Student: The target is bacterial small ribosomal subunit protein uS11.

Target sequence: MPRTRRRSRERKFVPQGRVYIIATFNNTLITFTDPNGDVVSQSSSGAMGFRGSRKKTAFAAQRAGESAARAAITHGMRTVDVMVKGPGNGRESAIRAIAGAGIRVNSISDQTPIPHNGCRPPKRRRV

Starting minibinder sequence: DLFKERILYDPDLPIIYFEDEDGNRYLLIIFKQHLEGESRIRFNVYRIIGNRYILVASKAVPNDDDSDELTVNVRIYEEDGEVRVDGEIEQ

Predicted complex (target, then binder):
């Protein structure tokens, strides 16, 4: 019986944590962490067995969100803050799947780049 | 009321954005939950502050019927400085 570190035998219960969702054109990556940033569970559209063009579907993102959320729930996770980056289709499906699995989504931070019009320079008036 | 609408829910219903009279922005997410063989429709309301959406109200109602489509009546209002949400499934 190999000797493990003192804390490896204790199941860490992580009632609050964060979810990072990266929704690229080709893939949706979902990572649950504890408050310190240590990974609790992870899944992706590719890890769900979808291949090629089917990895980018909203359905694949839903399946990935469900898988990662169920794993996080086995570690006691109940509440998350979501950090999301990328286009909307896979990310909405992932967020909805996480919430539907019974995890409370306390906040969502959208880290998609600021729209072009948000930094429009002031017009110079002709006077 | 901040928001009052009759909504046809289906699994593809997008996130709903709305504003109050003061220009405060919100979003509403409606979704099904299945826990321990029980089905519910949940209504989550978030206030939009910059790039963050903060949960300010949440309500679930029982859904004994697993229909793909159903009509819900949603009312979102402020009471004692706090946002509240009421949802009902229409027969």
């Amino acid at each position: 019986m190999p000797r493990t570190r003192r804390r490896s035998r204790e199941r860490k219960f992580v009632p609050q944590g964060r979810v990072y969702i990266i929704a690229t054109f080709n893939n949706t990556l979902i990572t649950f962490t504890d408050p310190n940033g240590d990974v609790v569970s992870q899944s992706s559209s590719g890890a769900m067995g979808f291949r090629g063009s089917r990895k980018k579907t909203a359905f694949a993102a839903q399946r990935a969100g469900e898988s990662a959320a169920r794993a996080a729930i086995t570690h006691g996770m109940r509440t998350v803050d979501v950090m999301v980056k990328g286009p909307g289709n896979g990310r909405e499906s992932a967020i909805r799947a996480i919430a539907g699995a019974g995890i409370r989504v306390n906040s969502i931070s959208d880290q998609t780049p600021i729209p072009h019009n948000g930094c429009r320079p002031p017009k110079r008036r002709r006077v | 009321d901040l928001f009052k609408e009759r909504i046809l829910y289906d699994p593809d219903l997008p996130i709903i954005y709305f504003e109050d009279e003061d220009g405060n922005r919100y979003l509403l997410i409606i979704f099904k939950q299945h826990l321990e063989g029980e089905s519910r429709i949940r209504f989550n309301v978030y206030r939009i502050i910059g790039n963050r959406y903060i949960l300010v109200a949440s309500k679930a109602v029982p859904n004994d019927d697993d229909s793909d489509e159903l009509t819900v009546n949603v009312r979102i209002y402020e009471e004692d400085g706090e946002v509240r949400v009421d949802g009902e499934i229409e027969q």

All structures and binding effects discussed here are computed predictions, and none is an experimental measurement.

The first step is L55F, in the binder's fifth strand. What happens?

Tutor: Predicted binding is greatly reduced. Binder Leu55 rests against target Arg104 and Asn106 and shares a backbone hydrogen bond with Asn106. With phenylalanine, the binder has no reliable placement. The rigid ring may fit poorly where the backbones must come together.

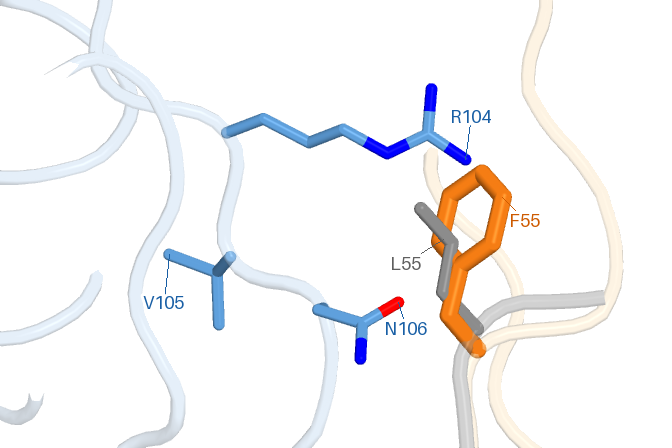
L55F is shown with the old side chain in gray, the new one in orange, and target Arg104, Val105 and Asn106 in blue. These views use one predicted model apiece and draw its polar contacts as dashes; only those that persist from model to model count as bonds in the text.

Student: What about L35Y, in the third strand?

Tutor: That is a predicted loss. Binder Leu35 grazes target Ala101 and Gly102, whereas tyrosine keeps no lasting contact. These small residues probably offer a large ring little to settle against.

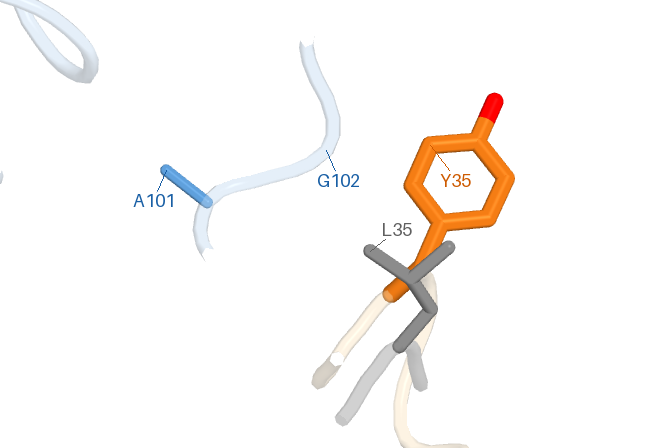
L35Y is shown beside target Ala101 and Gly102.

Student: How does P14L/F31L/I54V fare?

Tutor: It brings a large predicted loss. In the starting design, binder Phe31, in the third strand, lies against Arg96, Ala99 and Gly100 of a target helix. Binder Pro14, in a loop, brushes target Glu92 and Arg96, and binder Ile54, in the fifth strand, brushes target Asn106 and Ser107. The variant cannot be placed with confidence. Losing the ring is a plausible cause, but the three edits are not separated.

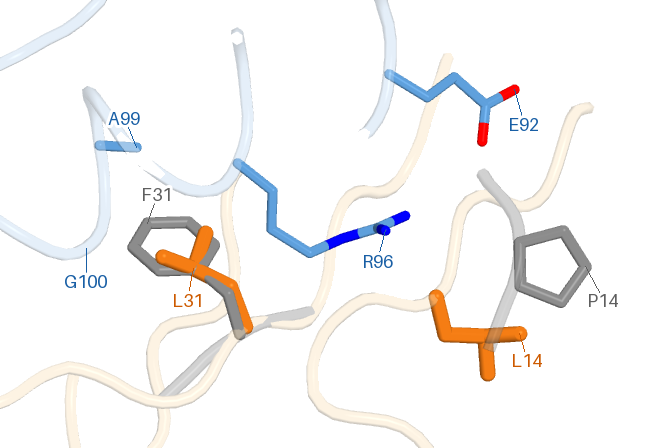
F31L and P14L are overlaid on the earlier design's pose, near target Glu92, Arg96, Ala99 and Gly100.

Student: And L13F/F31Y/N51E?

Tutor: Predicted binding falls sharply, with no dependable binding arrangement. Two binder loops change: Leu13 normally hydrogen-bonds through its backbone to target Arg96, and Asn51 bonds to target Asp110. Tyrosine also adds a hydroxyl to the binder ring that faces the target helix. Any of these edits could contribute.

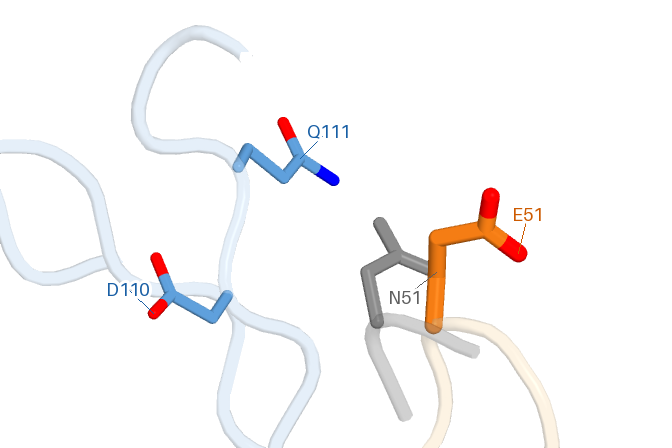
N51E is shown near target Asp110 and Gln111, with the variant overlaid on the earlier design's pose.

Student: What does L35R do?

Tutor: It reduces predicted binding. Like tyrosine, arginine gives up leucine's light contact with target Ala101 and Gly102. Since both a ring and a long charged chain do worse, a compact nonpolar side chain seems to suit this spot.

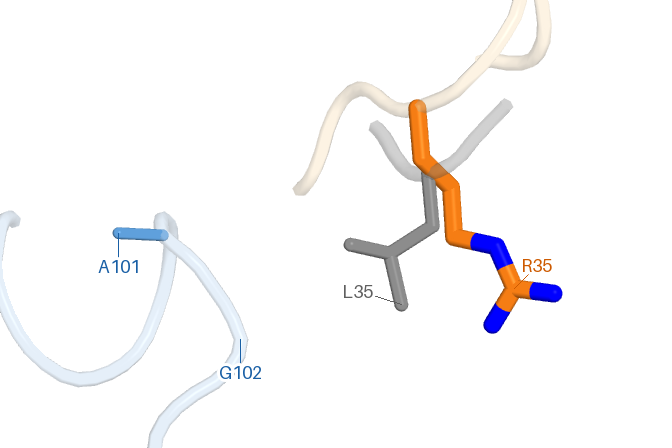
L35R is shown next to target Ala101 and Gly102.

Student: What comes of Y53F, in the fifth strand?

Tutor: A large predicted loss. Binder Tyr53 pairs its backbone with target Ile108, lies against Ile108 and Asp110, and hydrogen-bonds to Asp110. Phenylalanine lacks only the hydroxyl, yet the binder's placement becomes uncertain. That suggests the hydroxyl matters for a ring sitting beside this acidic residue, at least in the starting design.

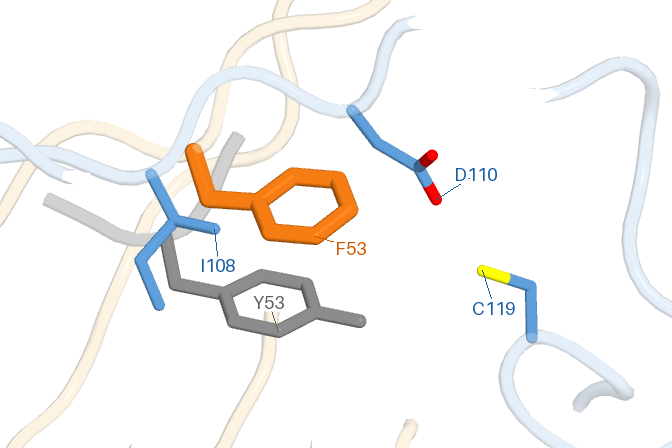
Y53F is shown with target Ile108, Asp110 and Cys119.

Student: The next step is P11G/I29Q/I54K. What is predicted?

Tutor: Predicted binding is much reduced, and no convincing complex forms. The original contacts are all faint: binder loop residue Pro11 with target Arg96, binder Ile29 in the third strand with target Arg96 and Ile108, and binder Ile54 with target Asn106 and Ser107. They hardly explain the drop. A looser loop and the loss of two strand-favoring isoleucines might unsettle the binder itself.

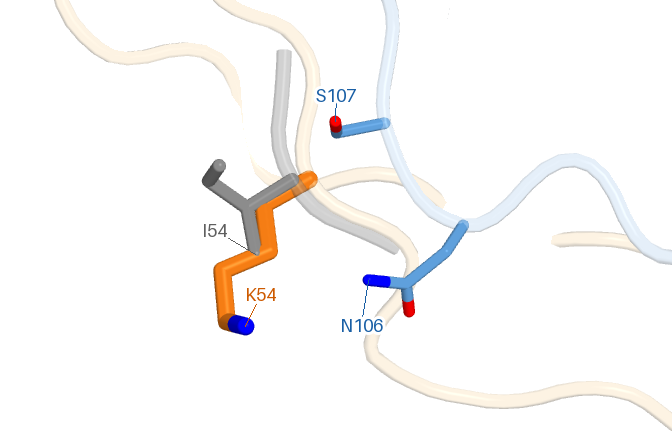
I54K is shown beside target Asn106 and Ser107.

Student: What about N51E alone?

Tutor: It gives a predicted loss. Binder Asn51 holds the backbone of target Asp110 through both its own backbone and its side chain. Glutamate keeps only the backbone pairing. It lacks asparagine's amide donor and puts a negative charge near an aspartate, either of which may hurt. The loss is smaller than with L13F/F31Y/N51E, so the other edits there probably added to the damage.

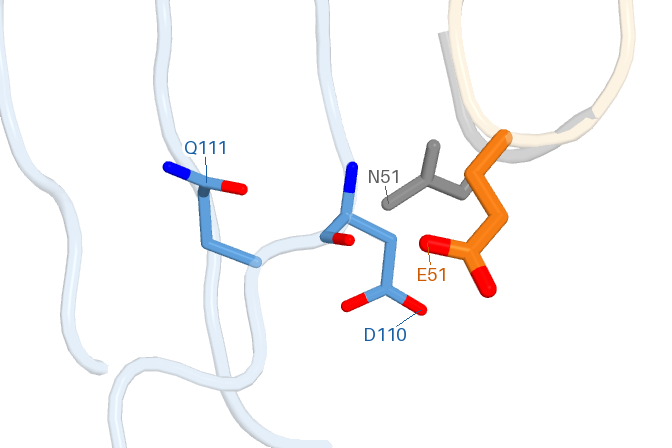
N51E is shown with target Asp110 and Gln111.

Student: And F31Q?

Tutor: The predicted loss is large. Binder Phe31 covers target Arg96, Ala99 and Gly100, and with glutamine the binder finds no trustworthy position. Alanine and glycine leave a shallow patch on a helix, which a broad nonpolar ring likely covers better than a flexible polar amide.

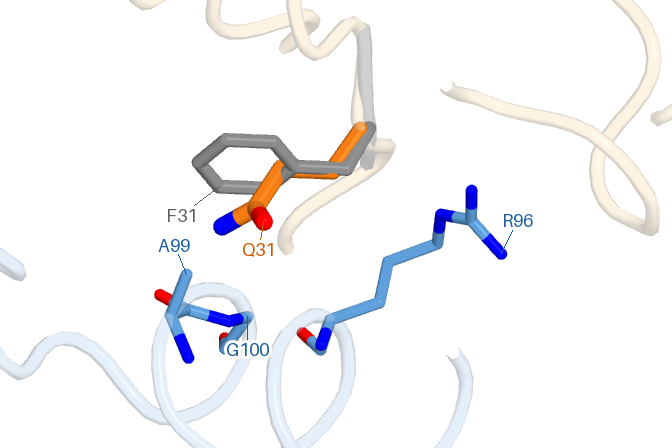
F31Q is overlaid on the earlier design's pose, beside target Arg96, Ala99 and Gly100.

Student: How does L27M, in the third strand, turn out?

Tutor: Predicted binding is improved, and this variant becomes the current lead. Binder Leu27 has no lasting contact with the target, while methionine just reaches target Ile108. Its longer, flexible chain may extend the nonpolar contact, though so light a touch is only a tentative explanation.

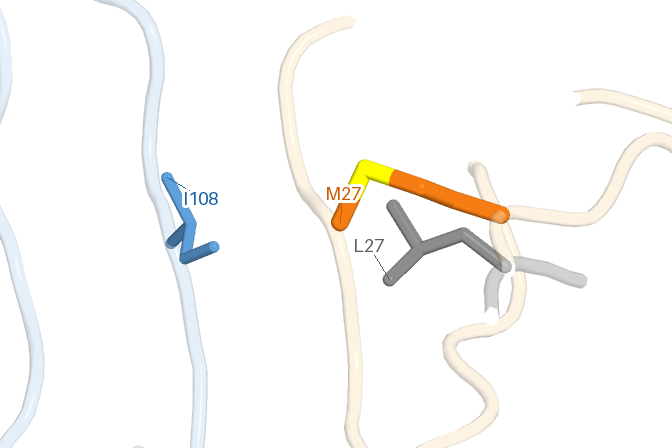
L27M is shown near target Ile108.

Student: With Met27 kept in the binder, what does L13T/I29L/R42M do?

Tutor: It yields a predicted gain, so all three edits join the current lead. Binder Thr13 keeps the backbone hydrogen bond to target Arg96. Binder Ile29 sat against Arg96 in the previous lead, while Leu29 only skims target Ile95 and Arg96. Binder position 42, in the fourth strand, makes no sustained target contact before or after. The binder also shifts, and its Leu35 settles against target Gly102. That repositioning may help, but no single edit can take the credit.

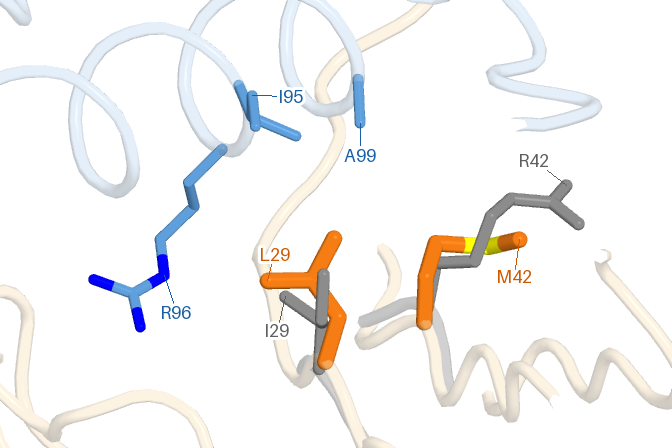
I29L and R42M are shown with target Ile95, Arg96 and Ala99.

Student: What follows from P14E/N51D/I54E?

Tutor: Predicted binding drops far below the current lead's. Binder position 14 trades a faint contact with target Arg96 for one with Arg125. Binder Asp51 keeps only the backbone pairing with target Asp110, and binder Glu54 grazes target Ser107 as well as Asn106. The binder moves, setting its Ile16 against target Arg125 and its Tyr17 against target Pro122, while its Thr13 loses the bond to Arg96. The new contacts apparently fail to offset the lost hydrogen bonds.

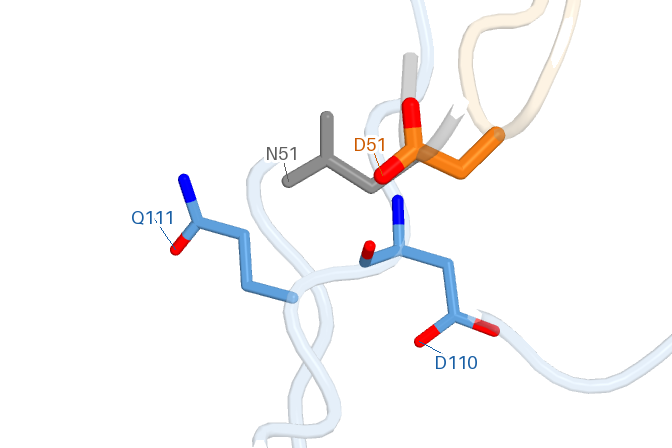
N51D is shown beside target Asp110 and Gln111.

Student: And I7V/L29Y/Y53N?

Tutor: This step is a large predicted loss. In the binder's first strand, position 7 loses a slight contact with target Val127. Binder Tyr29 meets target Ile95 more fully than leucine did. Binder Asn53 retains tyrosine's backbone pairing and packing with target Ile108 and adds a hydrogen bond to that residue's backbone. The binder shifts too, but these contacts do not explain the loss.

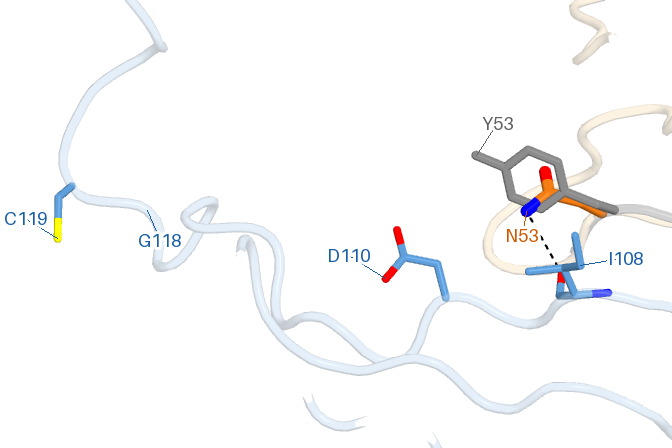
Y53N is shown among target Ile108, Asp110, Gly118 and Cys119.

Student: What happens with Y53M?

Tutor: Predicted binding is essentially unchanged, and the current lead keeps Tyr53. Methionine preserves the backbone pairing and packing with target Ile108, and binder Tyr46 gains contact with Ile108 too. In this lead, Tyr53 already lacks its hydrogen bond to target Asp110, which may be why losing the hydroxyl is tolerated here but was costly with Y53F. Methionine may also adapt more readily than a ring.

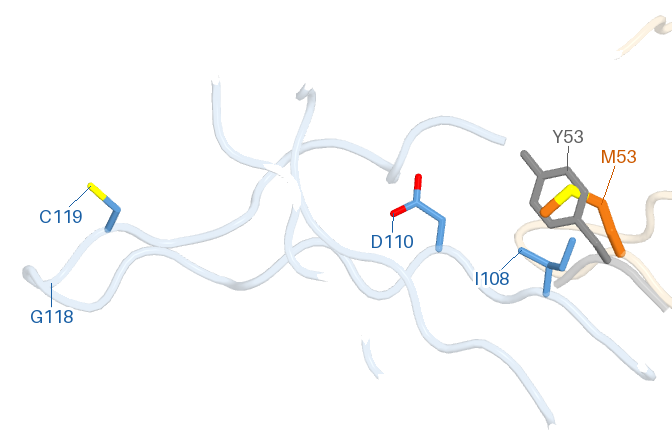
Y53M is shown with target Ile108, Asp110, Gly118 and Cys119.

Student: How about Y46I, in the fourth strand?

Tutor: Predicted binding is severely reduced. Binder Tyr46 leans on target Val105 and hydrogen-bonds to its backbone. With isoleucine, no reliable complex emerges. The shorter, branched side chain cannot make that bond and probably cannot fill the same space.

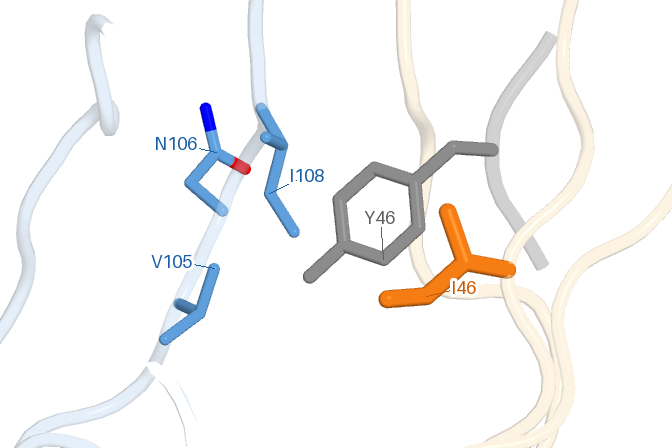
Y46I is shown near target Val105, Asn106 and Ile108.

Student: What does N51D do by itself?

Tutor: The result is a predicted loss. Binder Asp51 keeps the backbone pairing with target Asp110 and rests against it, but asparagine's side-chain hydrogen bond is gone. Aspartate is nearly the same size as asparagine, so this and N51E together point to the missing donor or the added charge rather than to length.

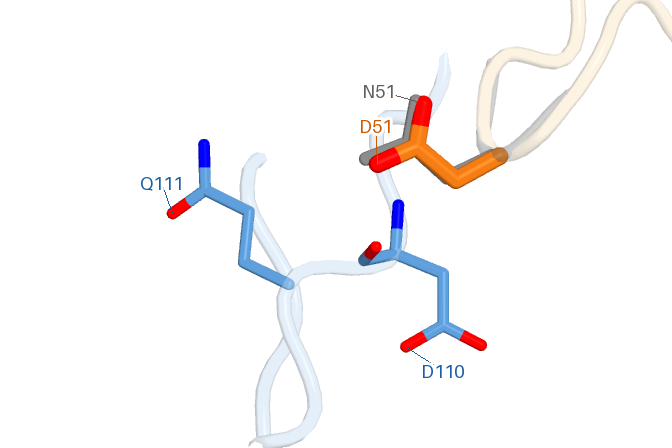
N51D is shown next to target Asp110 and Gln111.

Student: And I15P, in the loop that carries binder Thr13?

Tutor: That is a predicted gain, and the edit is kept. Binder Pro15 sits against target Glu92, just as isoleucine did, so the contacts do not account for it. Proline restricts the backbone and may hold the loop in a shape that suits the target helix.

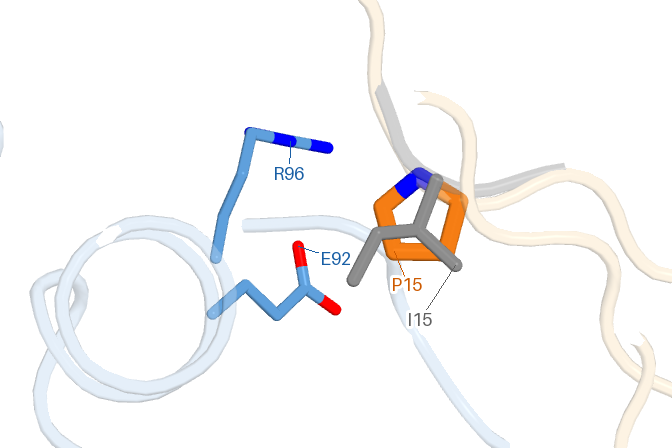
I15P is shown beside target Glu92 and Arg96.

Student: Which design comes out best overall?

Tutor: The one carrying L13T/I15P/L27M/I29L/R42M, whose predicted binding is greatly improved over the start, with a confidently modelled interface.

Final sequence: DLFKERILYDPDTPPIYFEDEDGNRYMLLIFKQHLEGESRIMFNVYRIIGNRYILVASKAVPNDDDSDELTVNVRIYEEDGEVRVDGEIEQ

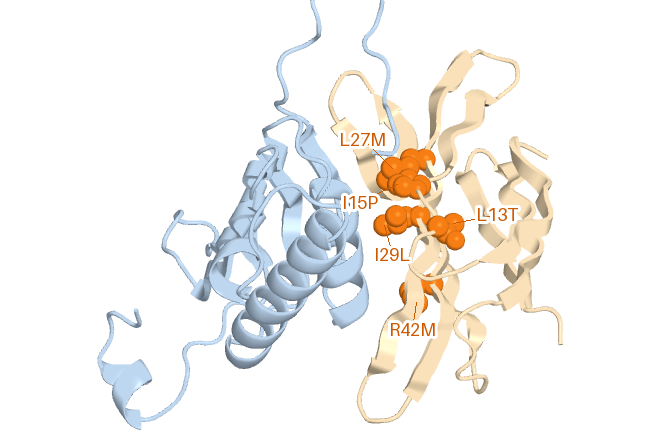
The whole final complex is shown with the target in pale blue, the binder in pale orange, and side chains that differ from the start as orange spheres.

Student: So what does this target want from a binder?

Tutor: The predictions favor gripping two neighboring surfaces. Along the target stretch from Arg104 to Asp110, binder Asn51, Tyr53 and Leu55 pair their backbones with target Asp110, Ile108 and Asn106, respectively. Here the binder does best with a neutral amide at 51, tyrosine or methionine at 53, leucine at 55, and a tyrosine at 46 that reaches the backbone of target Val105. Methionine at binder position 27, near target Ile108, is also favored.

On the target helix, the predictions favor binder Phe31 lying across Arg96, Ala99 and Gly100. Around it, binder Gln33 bonds to the backbone of target Ala99, the backbone of binder Thr13 bonds to target Arg96, binder Pro15 meets target Glu92, and binder Leu35 covers target Gly102 just beyond the helix.

In the binder, the predictions argue against acidic residues at 51, glutamine at 31, isoleucine at 46, tyrosine or arginine at 35, and phenylalanine at 55 or, at least in the starting design, at 53.